# Reading a nanobody interface on a Faecalicoccus DUF1307 protein

The target, a DUF1307 domain-containing protein from Faecalicoccus: MNGGVMEVSSDFEYNKDKDIILSQKQHTLITVSDQNTYDQMVQTFQASQQANDYKDIKGVSYSFENNDENLSIDETIDINFNTISSDDYHVMVNGQTDVKGTSSPIISATKTKENLESMGFVCEMQ

The starting nanobody: QVQLVESGGGLVQAGGSLRLSCAASGFTISTYRTYWYRQAPGKEREWVAAINSSGSTTRYADSVKGRFTISRDNAKNTVYLQMNSLKPEDTAVYYCNVFGRVGFIPRDIYWGQGTQVTVSA

Computed backbone of the complex, before any changes:
Amino acid sequence: MNGGVMEVSSDFEYNKDKDIILSQKQHTLITVSDQNTYDQMVQTFQASQQANDYKDIKGVSYSFENNDENLSIDETIDINFNTISSDDYHVMVNGQTDVKGTSSPIISATKTKENLESMGFVCEMQ
Amino acid sequence: QVQLVESGGGLVQAGGSLRLSCAASGFTISTYRTYWYRQAPGKEREWVAAINSSGSTTRYADSVKGRFTISRDNAKNTVYLQMNSLKPEDTAVYYCNVFGRVGFIPRDIYWGQGTQVTVSA
Repeated sequence: MNGGVMEVSSDFEYNKDKDIILSQKQHTLITVSDQNTYDQMVQTFQASQQANDYKDIKGVSYSFENNDENLSIDETIDINFNTISSDDYHVMVNGQTDVKGTSSPIISATKTKENLESMGFVCEMQ
Repeated sequence: QVQLVESGGGLVQAGGSLRLSCAASGFTISTYRTYWYRQAPGKEREWVAAINSSGSTTRYADSVKGRFTISRDNAKNTVYLQMNSLKPEDTAVYYCNVFGRVGFIPRDIYWGQGTQVTVSA
């Protein structure tokens, strides 16, 4: 995003013994400084809902809220990994799959933490 | 340096066909989902079609199902919209868009400049 600030946080529930993710709640706040960029951003997020990328997927809750005064978008994505199918998860995650089958995806908590840290996130396990 | 450029718009009579192209430069489109949108004068931009990165999954708005086909040629770094059985209601500026995520983090959001499609009765 040109001329903007993005703040991202995710909370994961996981089974420590099995090293698997159970749920993820992600909050993304995007603020831009320019009206034209803001208008395009809002259209993009509205279009994502229209394209049904996340809407009506079992195990996924998606919403966003735009703020015309602050020129910001507040996006929330919740994923229940016990409910979402591997096929639906594959469709949602651009170009990333390591699962073949009909059951819910099994995703390593440790590998997820490593991946996020490689992207510059600070991760805490409790 | 990063661009999406739409082409192939024009004037066509109702019942006719057009093929729109969306050419990417400065980045590789093959790793992204790609979308077509349209905006008629005085109306909000509406989604038309979507294609995943490999081209194996396509989706369409109800108003264009059976008439429009989205496709991609990743070797040419280009996405297409084949529009058949055009109606005056399809008159709009057509835009292509890339919305990329790493995991679920928005990273790359690119729009083209648009190409005009006008369908005469």

The site combines helical stretches of the target, around Q40 to Y54 and V91 to N94, with strand residues such as Q26, T28, I30 and E75. It offers both nonpolar surface and polar or acidic side chains. Numbering runs sequentially along each chain and follows no antibody scheme. All structures and binding effects here are computed, and would need confirming by experiment.

## CDR3 and the neighbouring loops

Candidate 1 puts F99W and P106W into the binder's CDR3 and is predicted to bind worse than the starting design. Neither molecule can be placed reliably on the target, so contacts cannot tell us whether the bulk of either tryptophan is to blame.

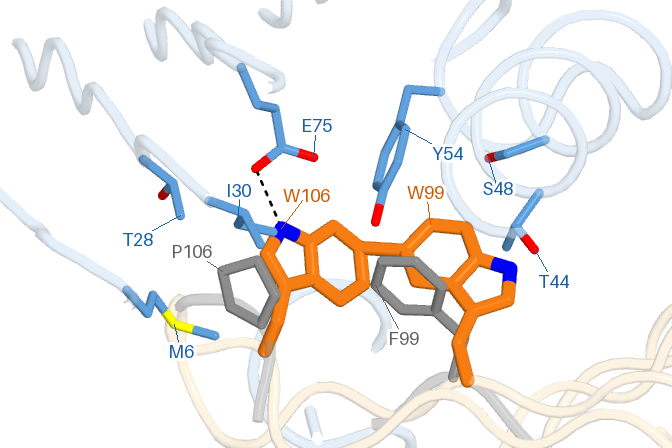
Binder F99W and P106W near target M6, I30, T44 and S48, with old side chains in gray, new ones in orange and target residues in blue. Here and below, any dashes link polar atoms that lie close in one sampled model; the discussion ignores those that don't recur across predictions.

Candidate 2 makes P106Y and I109H in the starting CDR3, and predicted affinity falls. The loop gives up a conformationally restricted proline and a branched hydrophobic residue, but with the binding mode still uncertain, the cost cannot be traced to either.

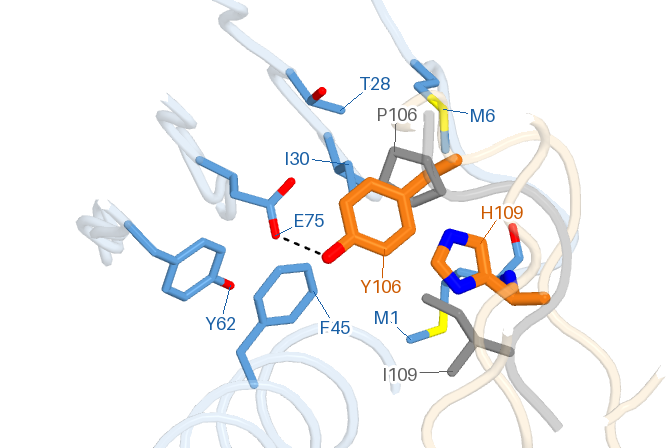
Binder P106Y and I109H with target M1, M6, I30 and F45.

Candidate 3 pairs S53H in CDR2 with R101V in CDR3, for a predicted loss against the start. A small hydroxyl side chain becomes a ring and a positive charge disappears, with no dependable complex to show what either change does.

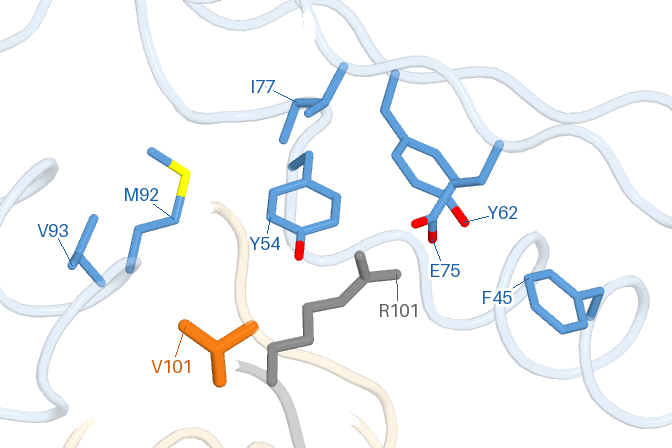
Binder R101V among target F45, Y54, E75 and M92.

Candidate 4, Y35R in CDR1 with F99I in CDR3, is predicted to weaken binding. Both substitutions remove an aromatic ring, although the nanobody's placement remains too uncertain to identify any lost contact.

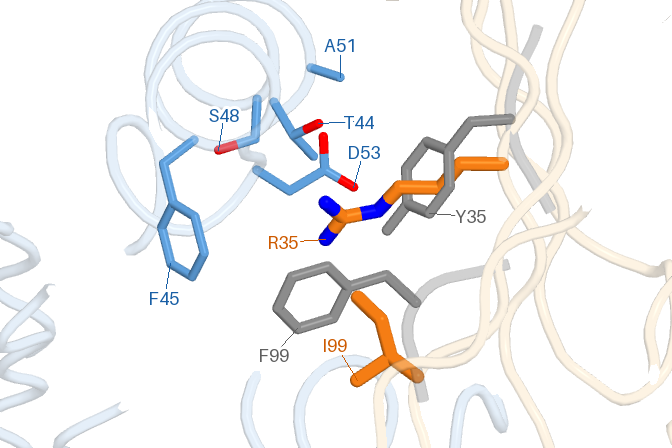
Binder Y35R and F99I beside target T44, F45, S48 and D53.

With R33H in CDR1 and R107L in CDR3, candidate 5 is also predicted to bind worse. Both arginines give way to shorter, largely uncharged residues, and again there are no trustworthy contacts to interpret. The starting sequence remains the best design so far.

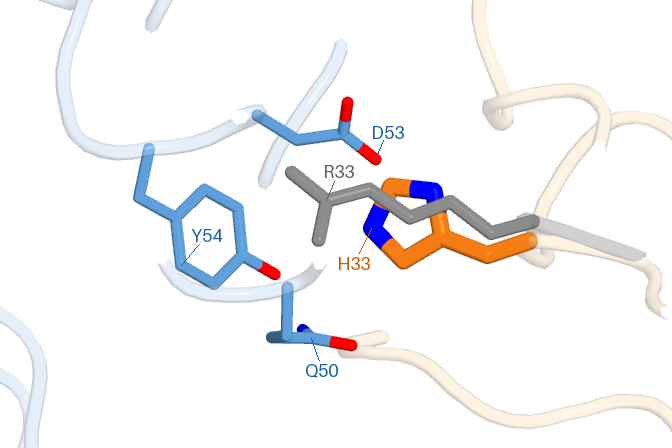
Binder R33H near target Q50, D53 and Y54, with the earlier binder superimposed on the new pose.

Candidate 6 makes the single CDR2 substitution S53Y, and predicted affinity rises. The nanobody now takes a defined position, with its Y53 resting against target V91 and G95. A broad ring plausibly covers surface that serine cannot reach, particularly beside a glycine, where the backbone is exposed. Histidine here came with another substitution, so that comparison says little about which rings work. S53Y is carried forward.

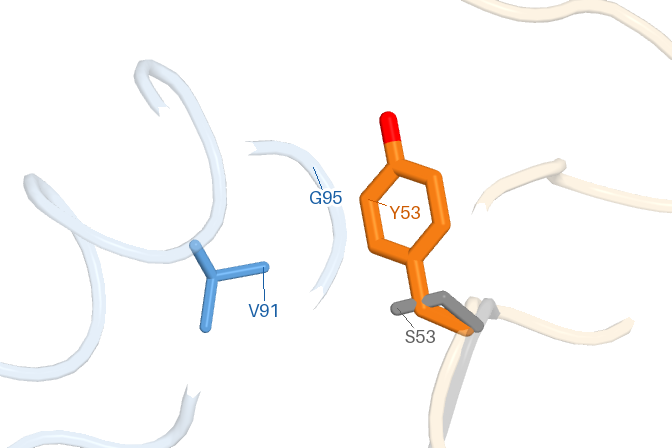
Binder S53Y with target V91 and G95, the earlier binder overlaid on the new pose.

## CDR3 and the target's strands

Candidate 7 introduces I105E in CDR3 and gives a large predicted loss. Binder I105 lies against target M6 and V8, and with glutamate there the complex is no longer well defined. The likely problem, in this binding orientation, is a charge placed against a hydrophobic patch.

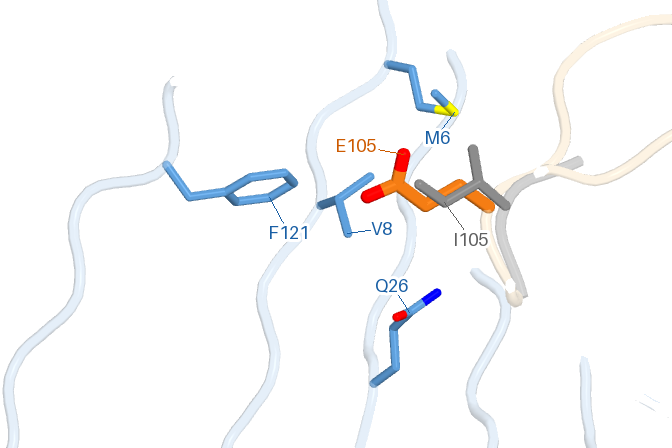
Binder I105E near target M6, V8, Q26 and F121.

Candidate 8 combines R59E in CDR2 with V102P and I109H in CDR3, and predicted affinity falls sharply. Beforehand, binder R59 contacts target A51 and forms a salt bridge with D56, binder V102 grazes target V93, and binder I109 sits against target M1, M41 and T44. Afterwards, no reliable arrangement remains. Charge repulsion, a constrained backbone and poorer hydrophobic packing are all possible causes, and this candidate cannot separate them.

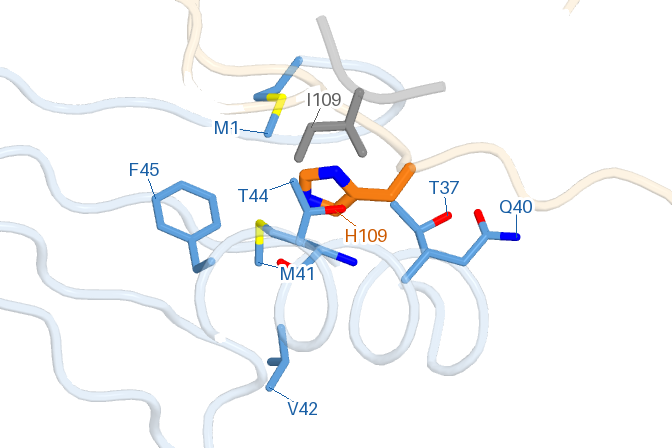
Binder I109H near target M1, M41, T44 and F45, with the variant superimposed on the earlier design's pose.

Candidate 9 adds T31N in CDR1 and G103L in CDR3 to the S53Y design and is predicted to bind far better. Binder N31 lightly contacts target N94, where threonine had no consistent partner. Binder position 103 trades a backbone hydrogen bond with target V93 for glancing contacts with Q26, N115 and M119.

Those light contacts hardly explain so large a change, and adjustments elsewhere may contribute. Binder R33 gains a hydrogen bond to the target V91 backbone, while binder Y53 bonds to target H90 and leans on N94. The salt bridge from binder R59 to target D56 is lost. Both substitutions are kept, with neither earning the credit alone.

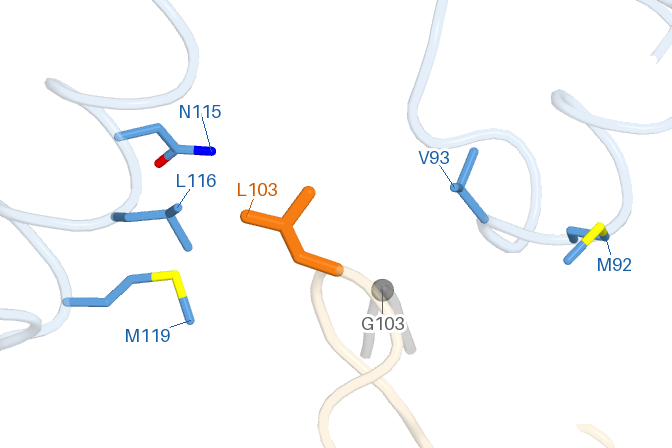
Binder G103L among target M92, V93, N115 and M119.

Candidate 10, R107F in CDR3, is predicted to weaken binding greatly. The arginine only brushes target M1 and M119, and the phenylalanine does no more than brush M6. Meanwhile, hydrogen bonds from binder R33, Y37 and R45 to target V91, A47 and Q43, respectively, disappear. In this setting, the ring seems to disturb the wider interface without finding useful packing of its own.

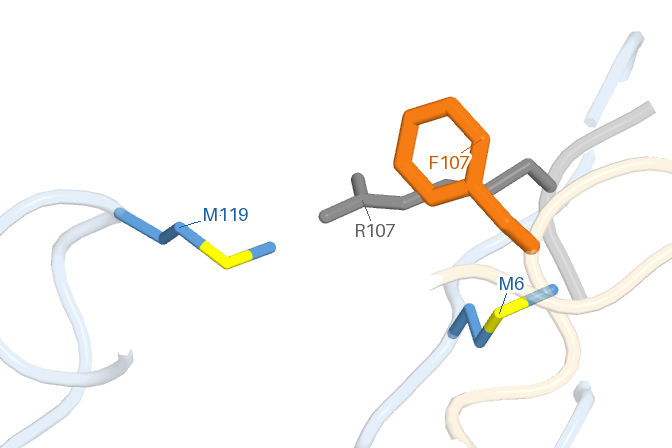
Binder R107F with target M6 and M119.

Candidate 11 makes I105L, R107K and I109S in CDR3, and predicted affinity decreases steeply. In the best design so far, binder I105 nestles against target V8 and F121, binder R107 makes only marginal contact, and binder I109 covers target M1, M41, T44 and F45. The variant has no dependable placement. Shrinking I109 to a polar serine is the most drastic change chemically, but the conservative substitutions could also matter.

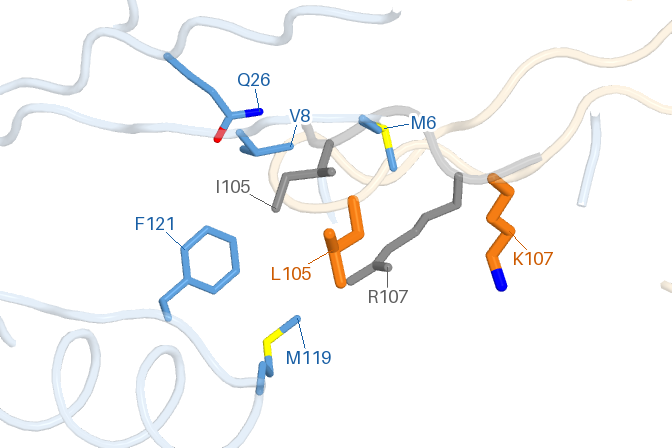
Binder I105L and R107K near target M6, V8, M119 and F121.

Candidate 12 brings together G100R, I105E and R107F in CDR3 and is predicted to bind better than candidate 9. The nanobody shifts on the target. Binder R100 hydrogen-bonds to the backbone of target N94, where glycine made no lasting contact. Binder F107 now packs against target I30, F45 and E75, while binder position 105 leaves target V8 and F121 and only skims M6.

Elsewhere, binder R59 regains its salt bridge with target D56, binder F99 meets target S48, and binder R101 bonds to target T28. Hydrogen bonds from binder R33, Y37 and Y53 are lost. All three substitutions are carried forward, even though I105E and R107F each gave a large predicted loss alone. A reasonable reading is that the shifted orientation gives the ring somewhere to sit and spares the glutamate from burial. G100R is never tested alone, so its share is unknown.

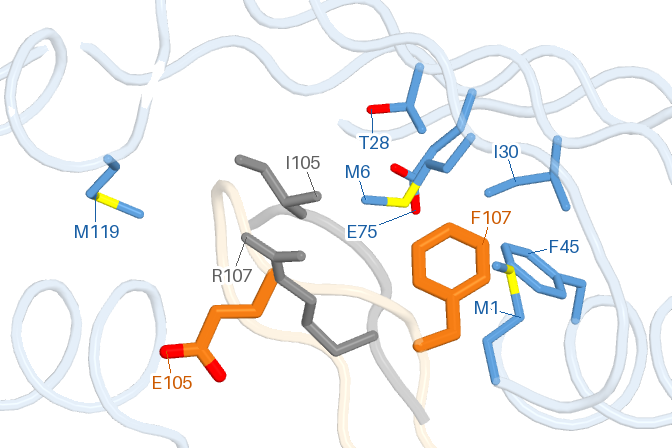
Binder R107F and I105E with target M6, I30, F45 and E75.

Candidate 13 changes CDR3 with R100T, L103A and P106Y, producing a large predicted loss. Binder R100 had supplied the bond to target N94, and binder P106 had rested on target M6. Binder L103 had fitted against target Q26, I77 and M92, pairing with the M92 backbone as well. The new complex is too uncertain to read, but shorter side chains at 100 and 103 or an altered loop shape could each undo that fit.

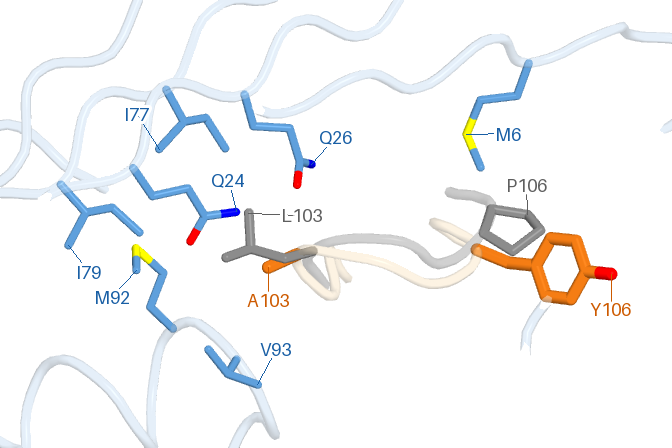
Binder L103A and P106Y near target M6, Q26, I77 and M92.

Candidate 14 applies R101N and F107Y to the CDR3 of candidate 12, and predicted affinity increases. Binder position 101 exchanges a salt bridge with target E75 and a hydrogen bond to T28 for hydrogen bonds to target Y54 and E75. Binder Y107 keeps the ring's packing, extends it to target T28, hydrogen-bonds to E75 and pairs its backbone with that of M1. Binder R33 also gains a bond to target Y54, and binder V102 settles against target M92.

Well-placed neutral donors thus appear able to replace a charge pair at this glutamate, though the two substitutions cannot be judged separately. Both join the best design so far.

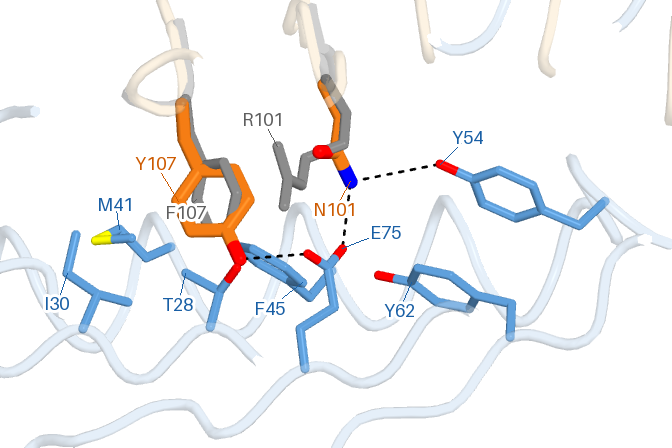
Binder R101N and F107Y among target T28, I30, F45, Y54 and E75.

Candidate 15, F104M in CDR3, leaves predicted affinity essentially unchanged. Like phenylalanine, methionine lies against target S10, L116 and F121. It also reaches target V8 and replaces packing against Q26 with a hydrogen bond involving backbone. Hydrogen bonds from binder N31, R33 and N101 are lost, perhaps offsetting the additions. The patch seems to accept either hydrophobic side chain, and F104 stays.

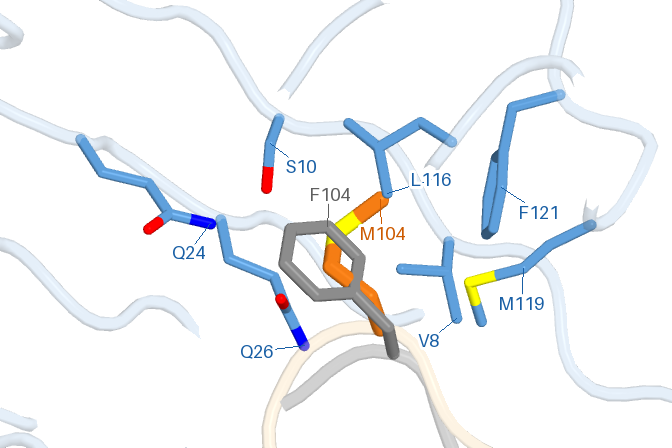
Binder F104M beside target V8, S10, Q26, L116 and F121.

## CDR1 and the target's helical face

Candidate 16 makes Y35R alone in CDR1 and is predicted to bind far worse. The tyrosine lies across target A47, S48 and D53 and hydrogen-bonds to D53. Arginine looks attractive locally, keeping contact with target A47, bonding to S48 and the T44 backbone, and forming a salt bridge with D53. However, binder N97 and F99 lose their packing against target T44 and S48, and binder R33 loses its bond to target Y54. The flat ring probably supports a fit that a flexible, charged chain cannot preserve.

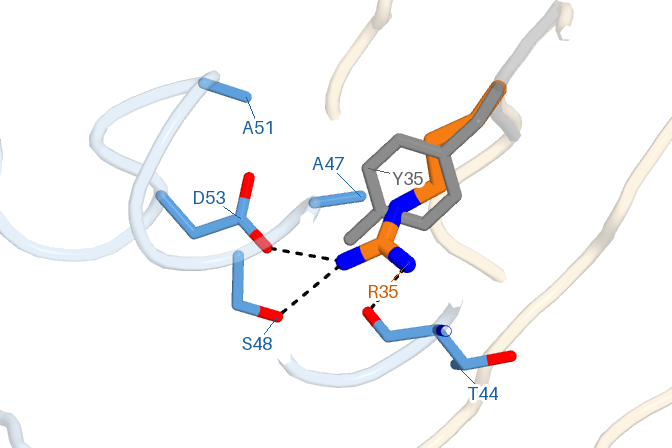
Binder Y35R with target T44, A47, S48 and D53.

Candidate 17 couples Y35R with P106M in CDR3, and predicted affinity falls far below that of the best design so far. Binder Y35 had packed on the target helix while P106 only grazed target M6, and the variant cannot be positioned reliably. Y35R is already costly alone, so the effect of replacing the proline remains unclear.

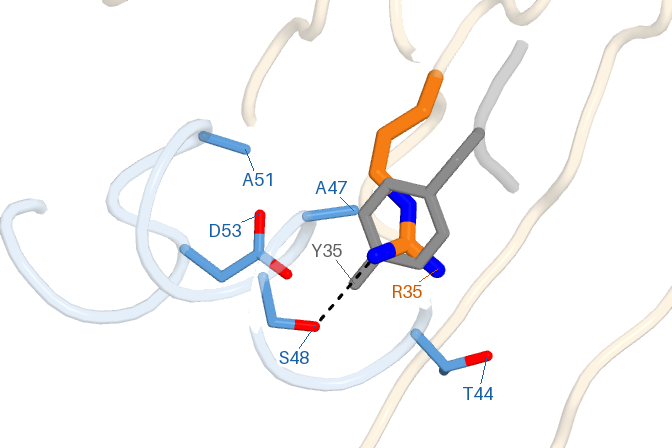
Binder Y35R in candidate 17, near target T44, A47, S48, A51 and D53.

## CDR3 beside target M92

Candidate 18 introduces L103E in CDR3 and is predicted to weaken binding. Glutamate retains leucine's contacts with target Q26 and V93 and its backbone pairing with M92, and adds a hydrogen bond to target Q24. It gives up the packing against M92, however, and hydrogen bonds from binder N31, R33 and N101 to target Q96, Y54 and E75 also go. The new bond probably fails to repay the cost of stripping water from a carboxylate in this partly nonpolar spot. L103 is retained.

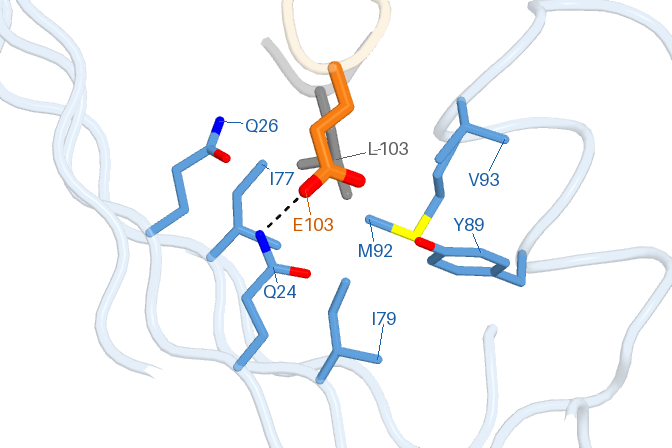
Binder L103E among target Q24, Q26, I77, M92 and V93.

## The interface as a whole

The best design overall is candidate 14, which is predicted to bind far better than the start. Relative to the starting nanobody, it carries T31N, S53Y, G100R, R101N, G103L, I105E and R107Y.

Its sequence: QVQLVESGGGLVQAGGSLRLSCAASGFTISNYRTYWYRQAPGKEREWVAAINYSGSTTRYADSVKGRFTISRDNAKNTVYLQMNSLKPEDTAVYYCNVFRNVLFEPYDIYWGQGTQVTVSA

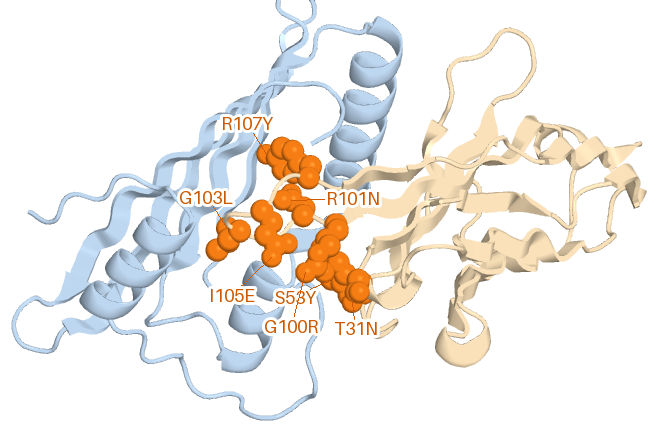
The final complex, with the target in pale blue, the binder in pale orange and side chains that differ from the start as orange spheres.

The predictions favor a binder whose CDR3 combines hydrophobic packing with well-placed hydrogen bonds. That means leucine at 103 against target M92 and V93, phenylalanine or methionine at 104 against target L116 and F121, and isoleucine at 109 against target M41 and T44. Tyrosine at 107 covers target I30 and F45 and joins asparagine at 101 in bonding to target E75, while arginine at 100 reaches the target N94 backbone.

On the helices, the favored design has tyrosines at binder positions 35 and 53, with binder R33 and R59 pairing with target D53 and D56. Binder N97 and F99, along with framework residues Y37, R45, W47 and W111, line the target helix from Q40 to A51.

The predictions argue against arginine at 35 and glutamate at 103, even though each makes new polar contacts. They also discourage introducing glutamate at 105 or phenylalanine at 107 in isolation, since those residues accompany a predicted gain only together with arginine at 100 and a shifted binding orientation.